# Tuning an antibody Fv against a bacterial transcriptional accessory protein

The starting design is an antibody Fv modelled against a bacterial transcriptional accessory protein, possibly just one domain of it.

Starting design: VH: QVQLQQSGGGLVQPGGSMKIFCAASGFGFFFAREDWVRQSPEKGLEWVAEITIGKYHPETYYAESVKGRFTITRDDSKSRMSLQMNSLRAEDTGIYYCSGTNLYDQYWGQGTTVTVSS VL: DIQLTQTPLSLPVSLGDQASISCRSSQSLEDDNGINLLHWYLQKPGQSPKLLIYKASNRYSGVPDRFSGSGSGTDFTLKISSVEAEDLGVYFCSQDYDLPTFGGGTKLEIK

Target: MAFPLDPRDKIETFEFDPRVKTPEDLVTGMELPGIVTNITNFGAFVDIGVHQDGLVHISQLAYRFVKDPNEVVKLHQHVRVKVLEVDRRRHRISLTMKF

A model of the two together, with the target as the first chain:
């Protein structure tokens, strides 16, 4: 039996989903763990482990109207997101937190 | 309700310059992508320029016919986009529409006329 | 640039008729996920264009279900199952697989 140092100390390590390594691995509808890397007036950029951040547009942060993304997310916050679209021409991964 | 209100436009001589604007109403609403599309009887609808949000800076794209002469910019603090048009030609004459696009929503301005003529 | 060819250029119909408009692309508009980046717009007289159908077959919010889009690759069709007076105007296809382009338009006329 393994003996962790402290169950509370063991908790909350973040890991990306191993199914995806590059944007080409993404499929619409995938639910993925991510980390908020930047917050703008337009929404939140989220690292999902594919070497390209996705965008959660401000309209996709919550089921309510959001005036300021900082009301919903914080820098470095661990989040769950769903892939809505991968736009190859614009190098844009569109994500949602509404699910 | 989000609305796009356009301003600017009018008559300008060939070789001249003009700046047109597109402003969003409704505080806190920002588009992931904004475009200019123009319309003339001769060419129909013609995409002109696009500006998208980026992690650190916006990205811009231009139709070949306007590259080097037109500059699209946005001022996020005013929820406003603009198109600076230099070295204007008669073929740039038309009705200029702005549009704003999010994943599931698209809005259009009312149009503004730019006439390039002596 | 990707060229879009619409047919017909003018489509006279009676109210209640079915209407069908074709858009043909110079290259495939299907992305790696099987999504066709072809969209349909209606421009009513004196108005800006309005989105009707996106990604070949998805109705934009508020668009009546008498409008439907179909097709893939290079050949796309917009159908109106029963034309109403409010449907008058010019219909455009558009693509954003690459830098955006528009079809030449199809004028829907009641007569």
């Amino acid at each position: 039996m393994a003996f962790p140092l402290d169950p509370r100390d063991k908790i909350e390590t973040f890991e990306f989903d191993p199914r995806v390594k590059t944007p080409e691995d993404l499929v619409t509808g995938m639910e993925l763990p991510g980390i908020v890397t930047n917050i703008t007036n337009f929404g939140a950029f989220v690292d999902i482990g594919v070497h390209q951040d996705g965008l959660v547009h401000i309209s996709q942060l919550a089921y309510r109207f959001v005036k300021d993304p900082n009301e919903v997310v914080k820098l470095h916050q661990h989040v769950r997101v769903k892939v809505l679209e991968v736009d190859r021409r614009r190098h844009r991964i569109s994500l949602t937190m509404k699910f | 309700q989000v609305q796009l209100q356009q301003s600017g436009g009018g008559l300008v001589q060939p070789g001249g310059s003009m700046k047109i604007f597109c402003a969003a109403s409704g505080f806190g609403f920002f588009f992931a992508r904004e475009d200019w599309v123009r319309q003339s009887p001769e060419k129909g609808l013609e995409w002109v320029a696009e500006i998208t949000i980026g992690k650190y800076h916006p990205e811009t794209y231009y139709a070949e016919s306007v590259k080097g002469r037109f500059t699209i910019t946005r001022d996020d603090s005013k929820s406003r986009m603009s198109l600076q048009m230099n070295s204007l030609r008669a073929e740039d004459t038309g009705i200029y529409y702005c549009s704003g696009t999010n994943l599931y929503d698209q809005y259009w301005g009312q149009g503004t006329t730019v006439t390039v003529s002596s | 640039d990707i060229q879009l060819t619409q047919t017909p250029l003018s489509l006279p119909v009676s109210l209640g008729d079915q209407a069908s408009i074709s858009c043909r692309s110079s290259q495939s508009l299907e992305d790696d996920n099987g999504i066709n980046l072809l969209h349909w717009y209606l421009q009513k007289p004196g108005q800006s264009p309005k989105l009707l159908i996106y990604k070949a077959s998805n109705r934009y919010s508020g668009v009546p279900d008498r409008f439907s889009g179909s097709g893939s690759g290079t050949d796309f069709t917009l159908k109106i199952s029963s034309v109403e007076a409010e449907d008058l105007g010019v219909y455009f296809c558009s693509q954003d697989y690459d830098l955006p382009t528009f079809g030449g338009g199809t004028k829907l006329e009641i007569k």

Numbering runs sequentially along each chain. Heavy-chain F30 and I53 lie against target F42, heavy-chain K55 pairs with target D53, and heavy-chain N102 and L103 meet target H57 and L84, respectively. Heavy-chain R33 and E50 and light-chain D96 surround target R90.

Every structure and binding outcome here is computed rather than measured.

## Heavy-chain F30Y/T52V

Problem: If you try heavy-chain F30Y/T52V, what outcome do you anticipate?

Solution: A predicted improvement, making this the running best. In CDR-H1, Y30 preserves phenylalanine's packing against target N41 and F42 and its backbone hydrogen bond to H57. In CDR-H2, V52 only grazes target R90 and R92, as threonine does. These similar contacts leave the gain unexplained, and neither swap can claim it alone.

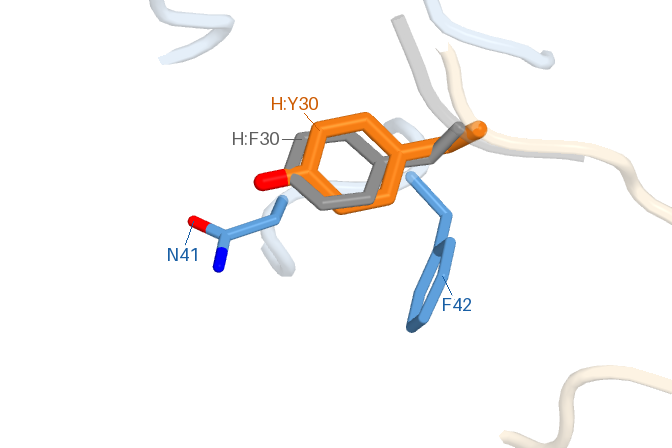
Heavy-chain F30Y, with the old side chain gray, the new one orange, and target N41 and F42 blue. Dashes in these pictures mark polar contacts in a single prediction; the text counts only contacts that most of the models share.

## Heavy-chain N102L/light-chain P100I

Problem: Does the heavy-chain N102L/light-chain P100I variant bind less or more avidly than the running best?

Solution: Less avidly, by prediction. Leucine in CDR-H3 still touches target H57 but lacks asparagine's hydrogen bond. In CDR-L3, proline's packing against target R89 gives way to a glancing contact with R90. Either loss could matter.

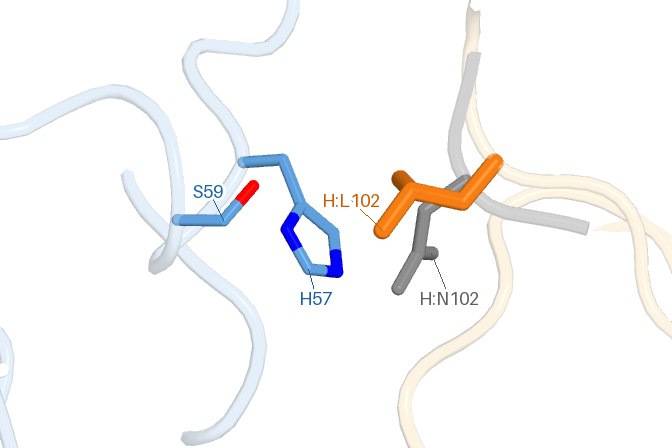
Heavy-chain N102L with target H57 and S59.

## Heavy-chain Y30D/light-chain D96E

Problem: Explain what heavy-chain Y30D/light-chain D96E does to binding.

Solution: It greatly impairs predicted binding. Heavy-chain D30 still meets target F42 but no longer N41, while light-chain E96 retains the salt bridge to target R90. A small, charged group may be a poor substitute for a ring beside phenylalanine, though the longer glutamate could also contribute.

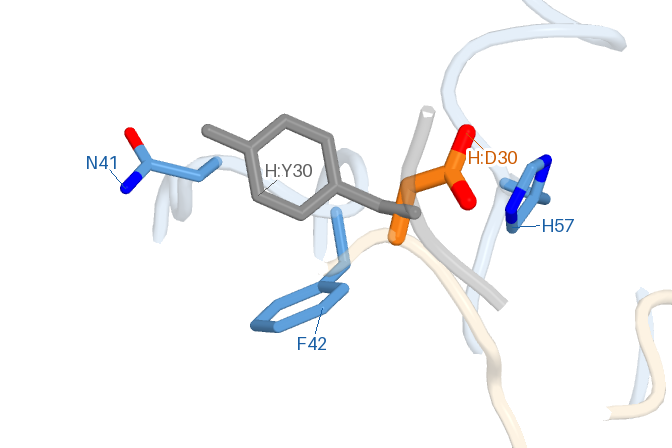
Heavy-chain Y30D with target N41, F42 and H57.

## Light-chain Y97F

Problem: Is the interaction likely to be reinforced by light-chain Y97F?

Solution: No, it is predicted to stay about the same, and the swap is not kept. This CDR-L3 residue only skims target R89, with or without its hydroxyl.

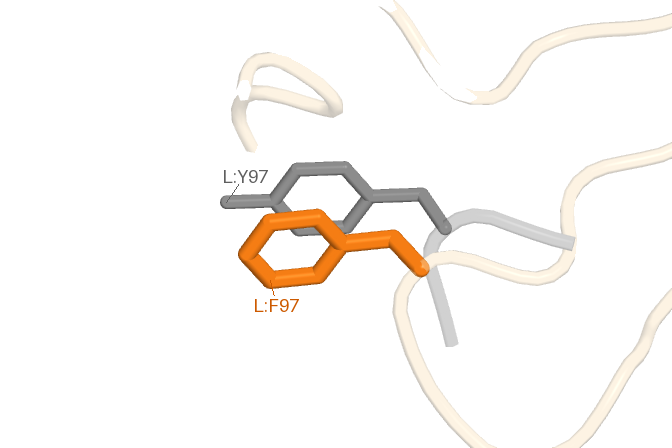
Light-chain Y97F, with no target residue near enough to draw.

## Heavy-chain L103V

Problem: Can you tell whether heavy-chain L103V improves affinity?

Solution: Predicted affinity is about steady, and leucine stays. Leucine rests against target L84 and E85, valine against Q60 and L84. Either aliphatic side chain seems to suit this CDR-H3 site.

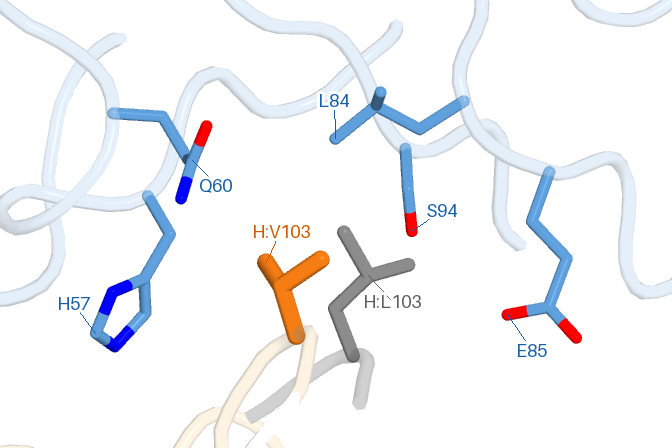
Heavy-chain L103V with target H57, Q60, L84, E85 and S94.

## Heavy-chain Y30N/light-chain D98G

Problem: Is binding lost with heavy-chain Y30N/light-chain D98G?

Solution: Yes, predicted binding declines. Asparagine trades tyrosine's packing against target N41 for a hydrogen bond to its backbone. Glycine preserves the backbone hydrogen bond to target R89. Losing the ring may hurt, as may a more flexible CDR-L3.

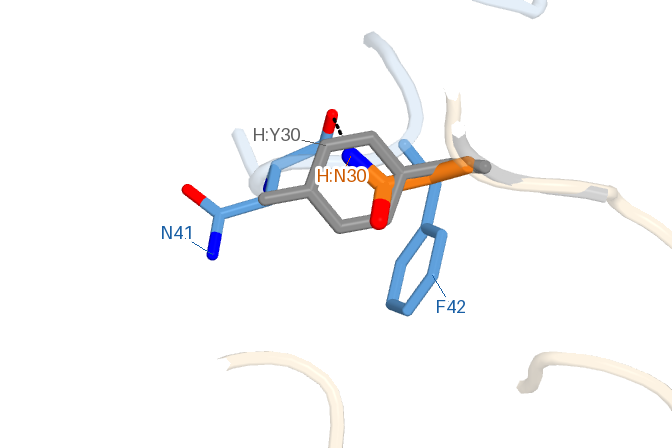
Heavy-chain Y30N with target N41 and F42.

## Heavy-chain A32S/light-chain P100G

Problem: What would you expect from heavy-chain A32S/light-chain P100G?

Solution: A decline in modelled binding. Alanine in CDR-H1 brushes target L55, H57 and R92, and serine only R92. Glycine gives up proline's contact with target R89. Proline's ring may help shape CDR-L3, but neither variant that removes it does so in isolation.

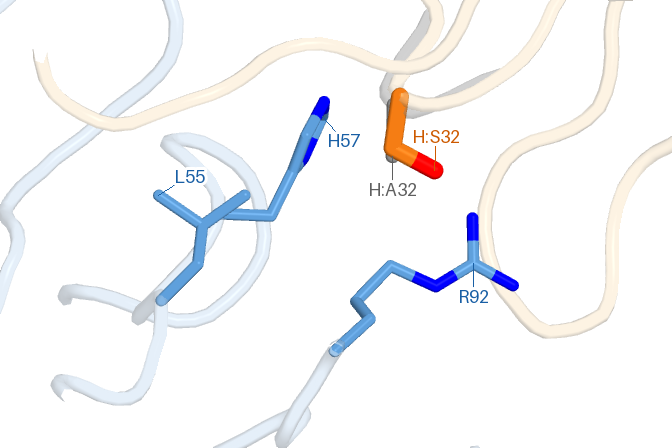
Heavy-chain A32S with target L55, H57 and R92.

## Heavy-chain R33Y

Problem: Does the heavy-chain R33Y variant bind less or more avidly than the running best?

Solution: More avidly, by prediction, and it becomes the running best. Arginine in CDR-H1 presses against target R90, bringing positive charges together. Tyrosine keeps the packing, probably relieving repulsion while offering an aromatic face suited to the target's arginine.

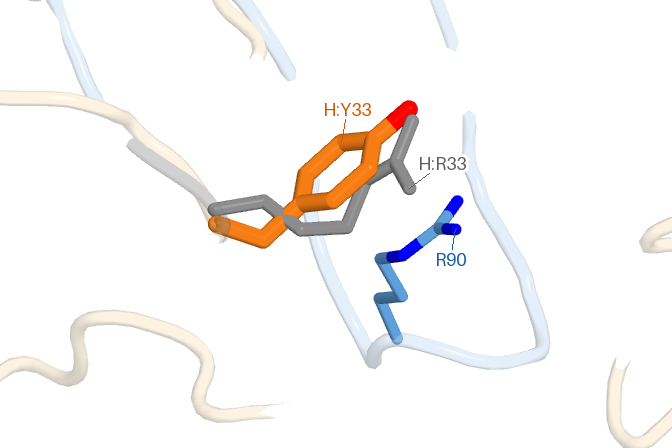
Heavy-chain R33Y with target R90.

## Light-chain D98S

Problem: Explain how light-chain D98S affects binding.

Solution: It leaves predicted binding essentially unchanged and is not adopted. The hydrogen bond to target R89 uses the binder's backbone, so serine can supply it too. Heavy-chain N102 loses its contacts with target H57 at no evident cost.

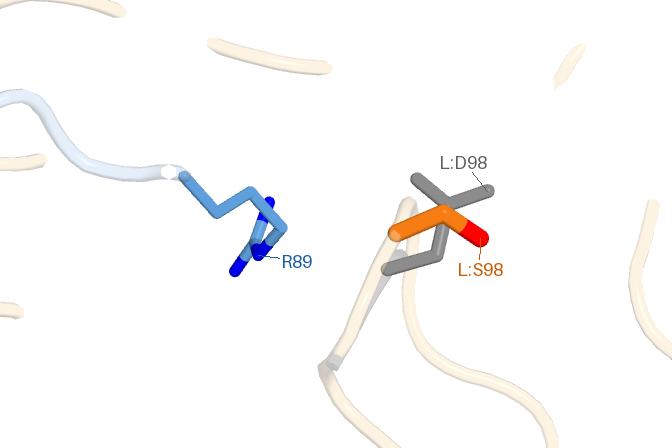
Light-chain D98S with target R89.

## Heavy-chain F27Y/E59Y

Problem: Is heavy-chain F27Y/E59Y likely to reinforce the interaction?

Solution: No, it is predicted to undermine it. Either ring at heavy-chain 27 only grazes target F65. Glutamate in CDR-H2 lightly touches target R90 and H91, whereas tyrosine makes no lasting contact. Losing an acid near arginine may matter, as may lost packing of heavy-chain I53 and N102 against target L55 and H57.

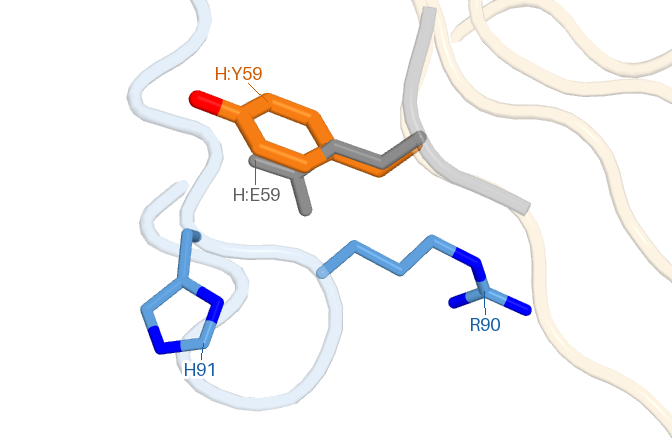
Heavy-chain E59Y with target R90 and H91.

## Light-chain N33S/L99I

Problem: Would you say that light-chain N33S/L99I improves affinity?

Solution: No, computed affinity drops. The shorter serine in CDR-L1 loses a faint contact with target L26, while isoleucine, like leucine, just reaches target R89. Such small changes do not clearly explain the drop.

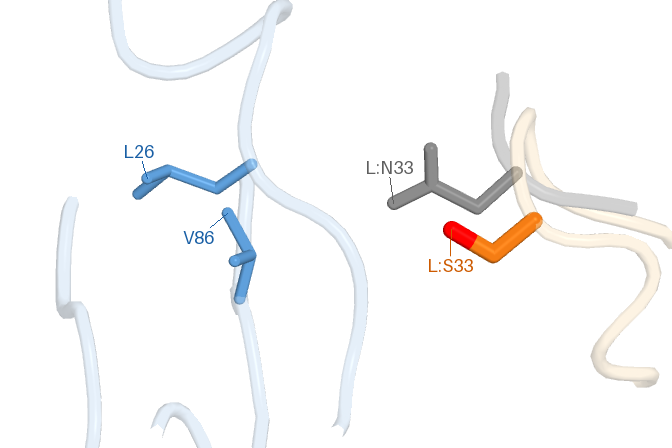
Light-chain N33S with target L26 and V86.

## Heavy-chain Y56F

Problem: Is binding lost with heavy-chain Y56F?

Solution: No, predicted binding is preserved, though the running best keeps tyrosine. Either ring in CDR-H2 makes only marginal contact with target N38, suggesting that the hydroxyl adds little.

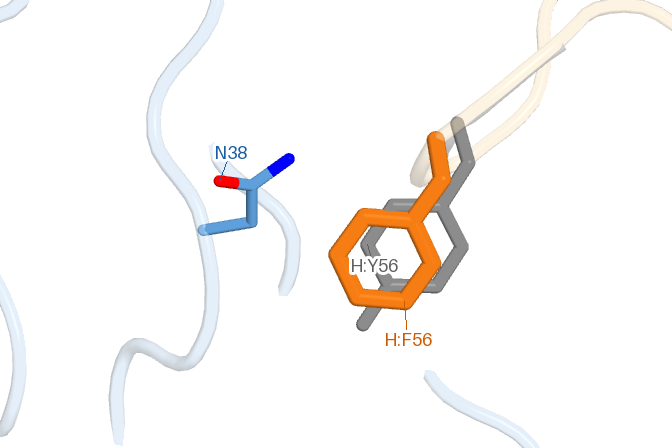
Heavy-chain Y56F with target N38.

## Heavy-chain E50D/light-chain D98Y

Problem: If you try heavy-chain E50D/light-chain D98Y, what do you anticipate?

Solution: A large predicted decline. Heavy-chain D50 still forms salt bridges with target R89 and R90 but lacks glutamate's packing against R90. Light-chain positions 98 and 96 lose their backbone hydrogen bonds to target R89. The acid may be too short, the tyrosine may displace CDR-L3, or both.

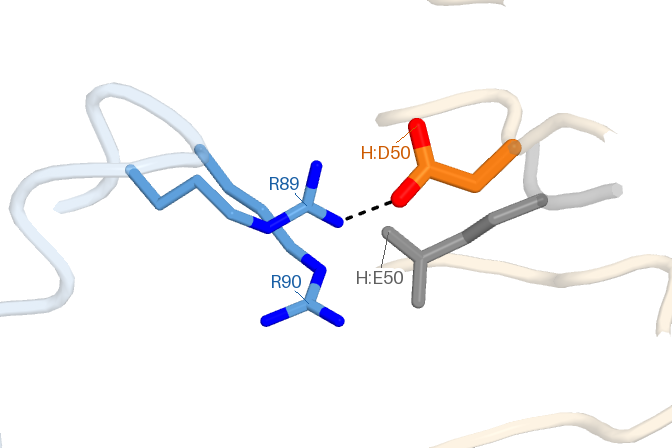
Heavy-chain E50D with target R89 and R90.

## Heavy-chain Y33Q

Problem: Will the heavy-chain Y33Q variant bind less or more avidly than the running best?

Solution: Far less avidly, as modelled. Glutamine keeps contact with target R90 and adds hydrogen bonds to R90 and R92. However, heavy-chain I53 loses its backbone hydrogen bond to target R92, and light-chain D96 and P100 lose contacts with target R89. Removing positive charge seems insufficient here, and the ring probably supports the surrounding interface.

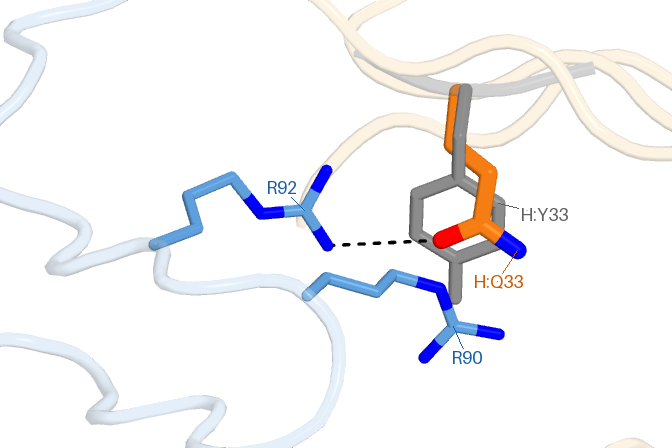
Heavy-chain Y33Q with target R90 and R92.

## Heavy-chain K55R

Problem: Explain what heavy-chain K55R does to binding.

Solution: It impairs predicted binding. Arginine retains the salt bridge to target D53 and contact with F45, but loses lysine's hydrogen bond to target T37 and packing against N38. The charge is the same, so lysine's slimmer shape probably fits this CDR-H2 site better.

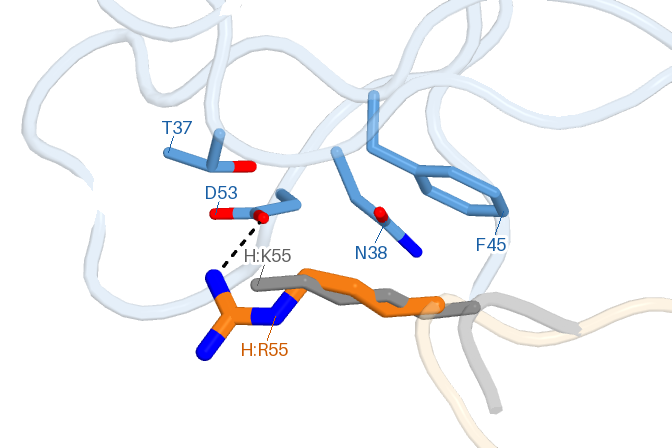
Heavy-chain K55R with target T37, N38, F45 and D53.

## Heavy-chain L103K/light-chain L99N

Problem: Is the interaction likely to be reinforced by heavy-chain L103K/light-chain L99N?

Solution: No, it is predicted to be severely undermined. Lysine still meets target L84 but loses packing against E85 and forms no salt bridge with it. Light-chain 99 remains at the fringe of target R89. A charge beside hydrophobic target L84 may be costly, though the swaps' effects cannot be separated.

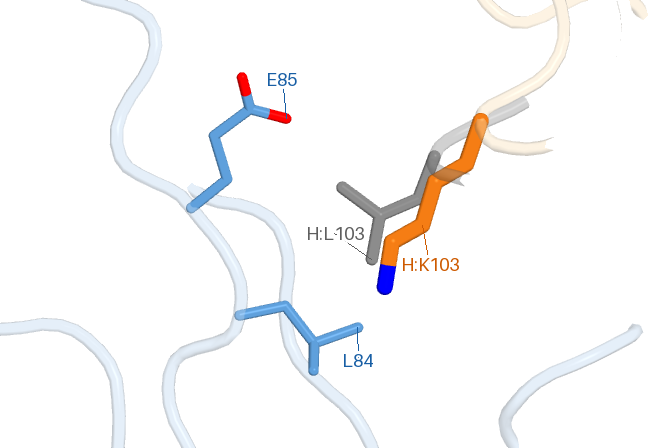
Heavy-chain L103K with target L84 and E85.

## Heavy-chain N102V/light-chain N33H

Problem: Can you tell whether heavy-chain N102V/light-chain N33H improves affinity?

Solution: Predicted affinity improves, giving a new running best. In CDR-L1, asparagine only brushes target L26, whereas histidine hydrogen-bonds to the backbone of target E24 and L26 and rests against E24. Valine keeps packing against target H57 without the hydrogen bond, and heavy-chain L103 exchanges target E85 for Q60. Histidine's reach plausibly helps, but valine may share the credit.

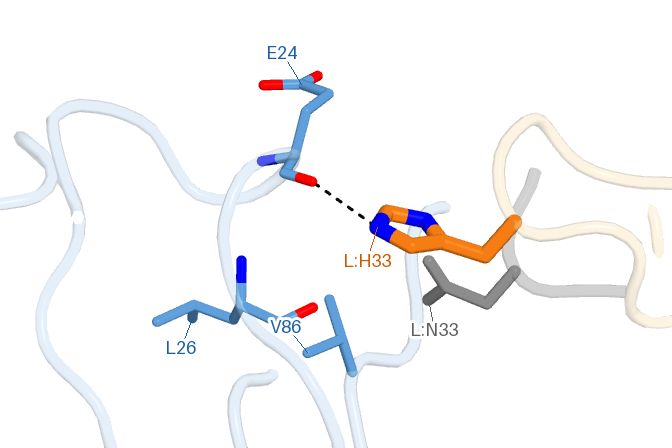
Light-chain N33H with target E24, L26 and V86.

## Heavy-chain T101N

Problem: Is binding lost with heavy-chain T101N?

Solution: No, computed binding is about the same, and threonine stays. Neither residue at this CDR-H3 position contacts the target consistently. Heavy-chain L103 loses contact with target L84 without an apparent penalty.

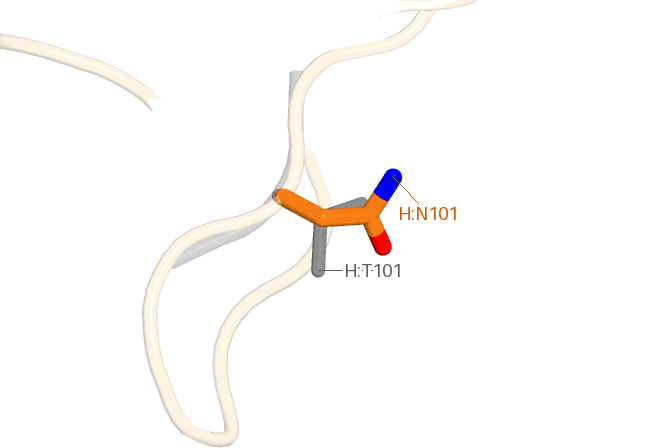
Heavy-chain T101N, with no target residue near enough to draw.

## What the target wants

The overall best carries heavy-chain F30Y/R33Y/T52V/N102V and light-chain N33H. It is predicted to bind far better than the starting design, with a confidently modelled interface.

Final design: VH: QVQLQQSGGGLVQPGGSMKIFCAASGFGFYFAYEDWVRQSPEKGLEWVAEIVIGKYHPETYYAESVKGRFTITRDDSKSRMSLQMNSLRAEDTGIYYCSGTVLYDQYWGQGTTVTVSS VL: DIQLTQTPLSLPVSLGDQASISCRSSQSLEDDHGINLLHWYLQKPGQSPKLLIYKASNRYSGVPDRFSGSGSGTDFTLKISSVEAEDLGVYFCSQDYDLPTFGGGTKLEIK

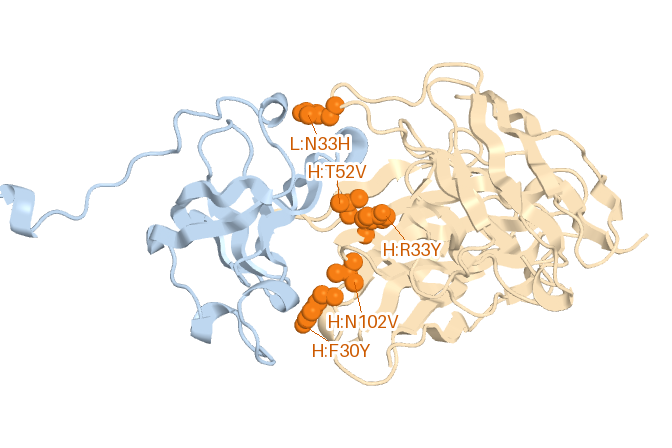
The final complex, with the target pale blue, the binder pale orange, and side chains that differ from the start as orange spheres.

Around target R89 and R90, the predictions favor acids combined with close packing: heavy-chain E50 and light-chain D96 for salt bridges, tyrosine at heavy-chain 33, and nonpolar support from heavy-chain V52 and light-chain P100. Light-chain 98 contributes through its backbone and accepts aspartate or serine.

Around target F42, they favor an aromatic ring at heavy-chain 30 alongside hydrophobic heavy-chain I53. Lysine at heavy-chain 55 suits the site between target T37 and D53, and leucine or valine at heavy-chain 103 suits target L84. Light-chain H33, reaching the target backbone at E24 and L26, is favored together with heavy-chain V102 against target H57.

The predictions argue most directly against arginine or glutamine at heavy-chain 33 and arginine at heavy-chain 55. Less certainly, because the swaps come in pairs, they disfavor small polar residues at heavy-chain 30, a shorter acid at heavy-chain 50, lysine at heavy-chain 103, tyrosine at light-chain 98 and replacing light-chain P100. They also caution against giving up a well-seated ring merely to gain hydrogen bonds.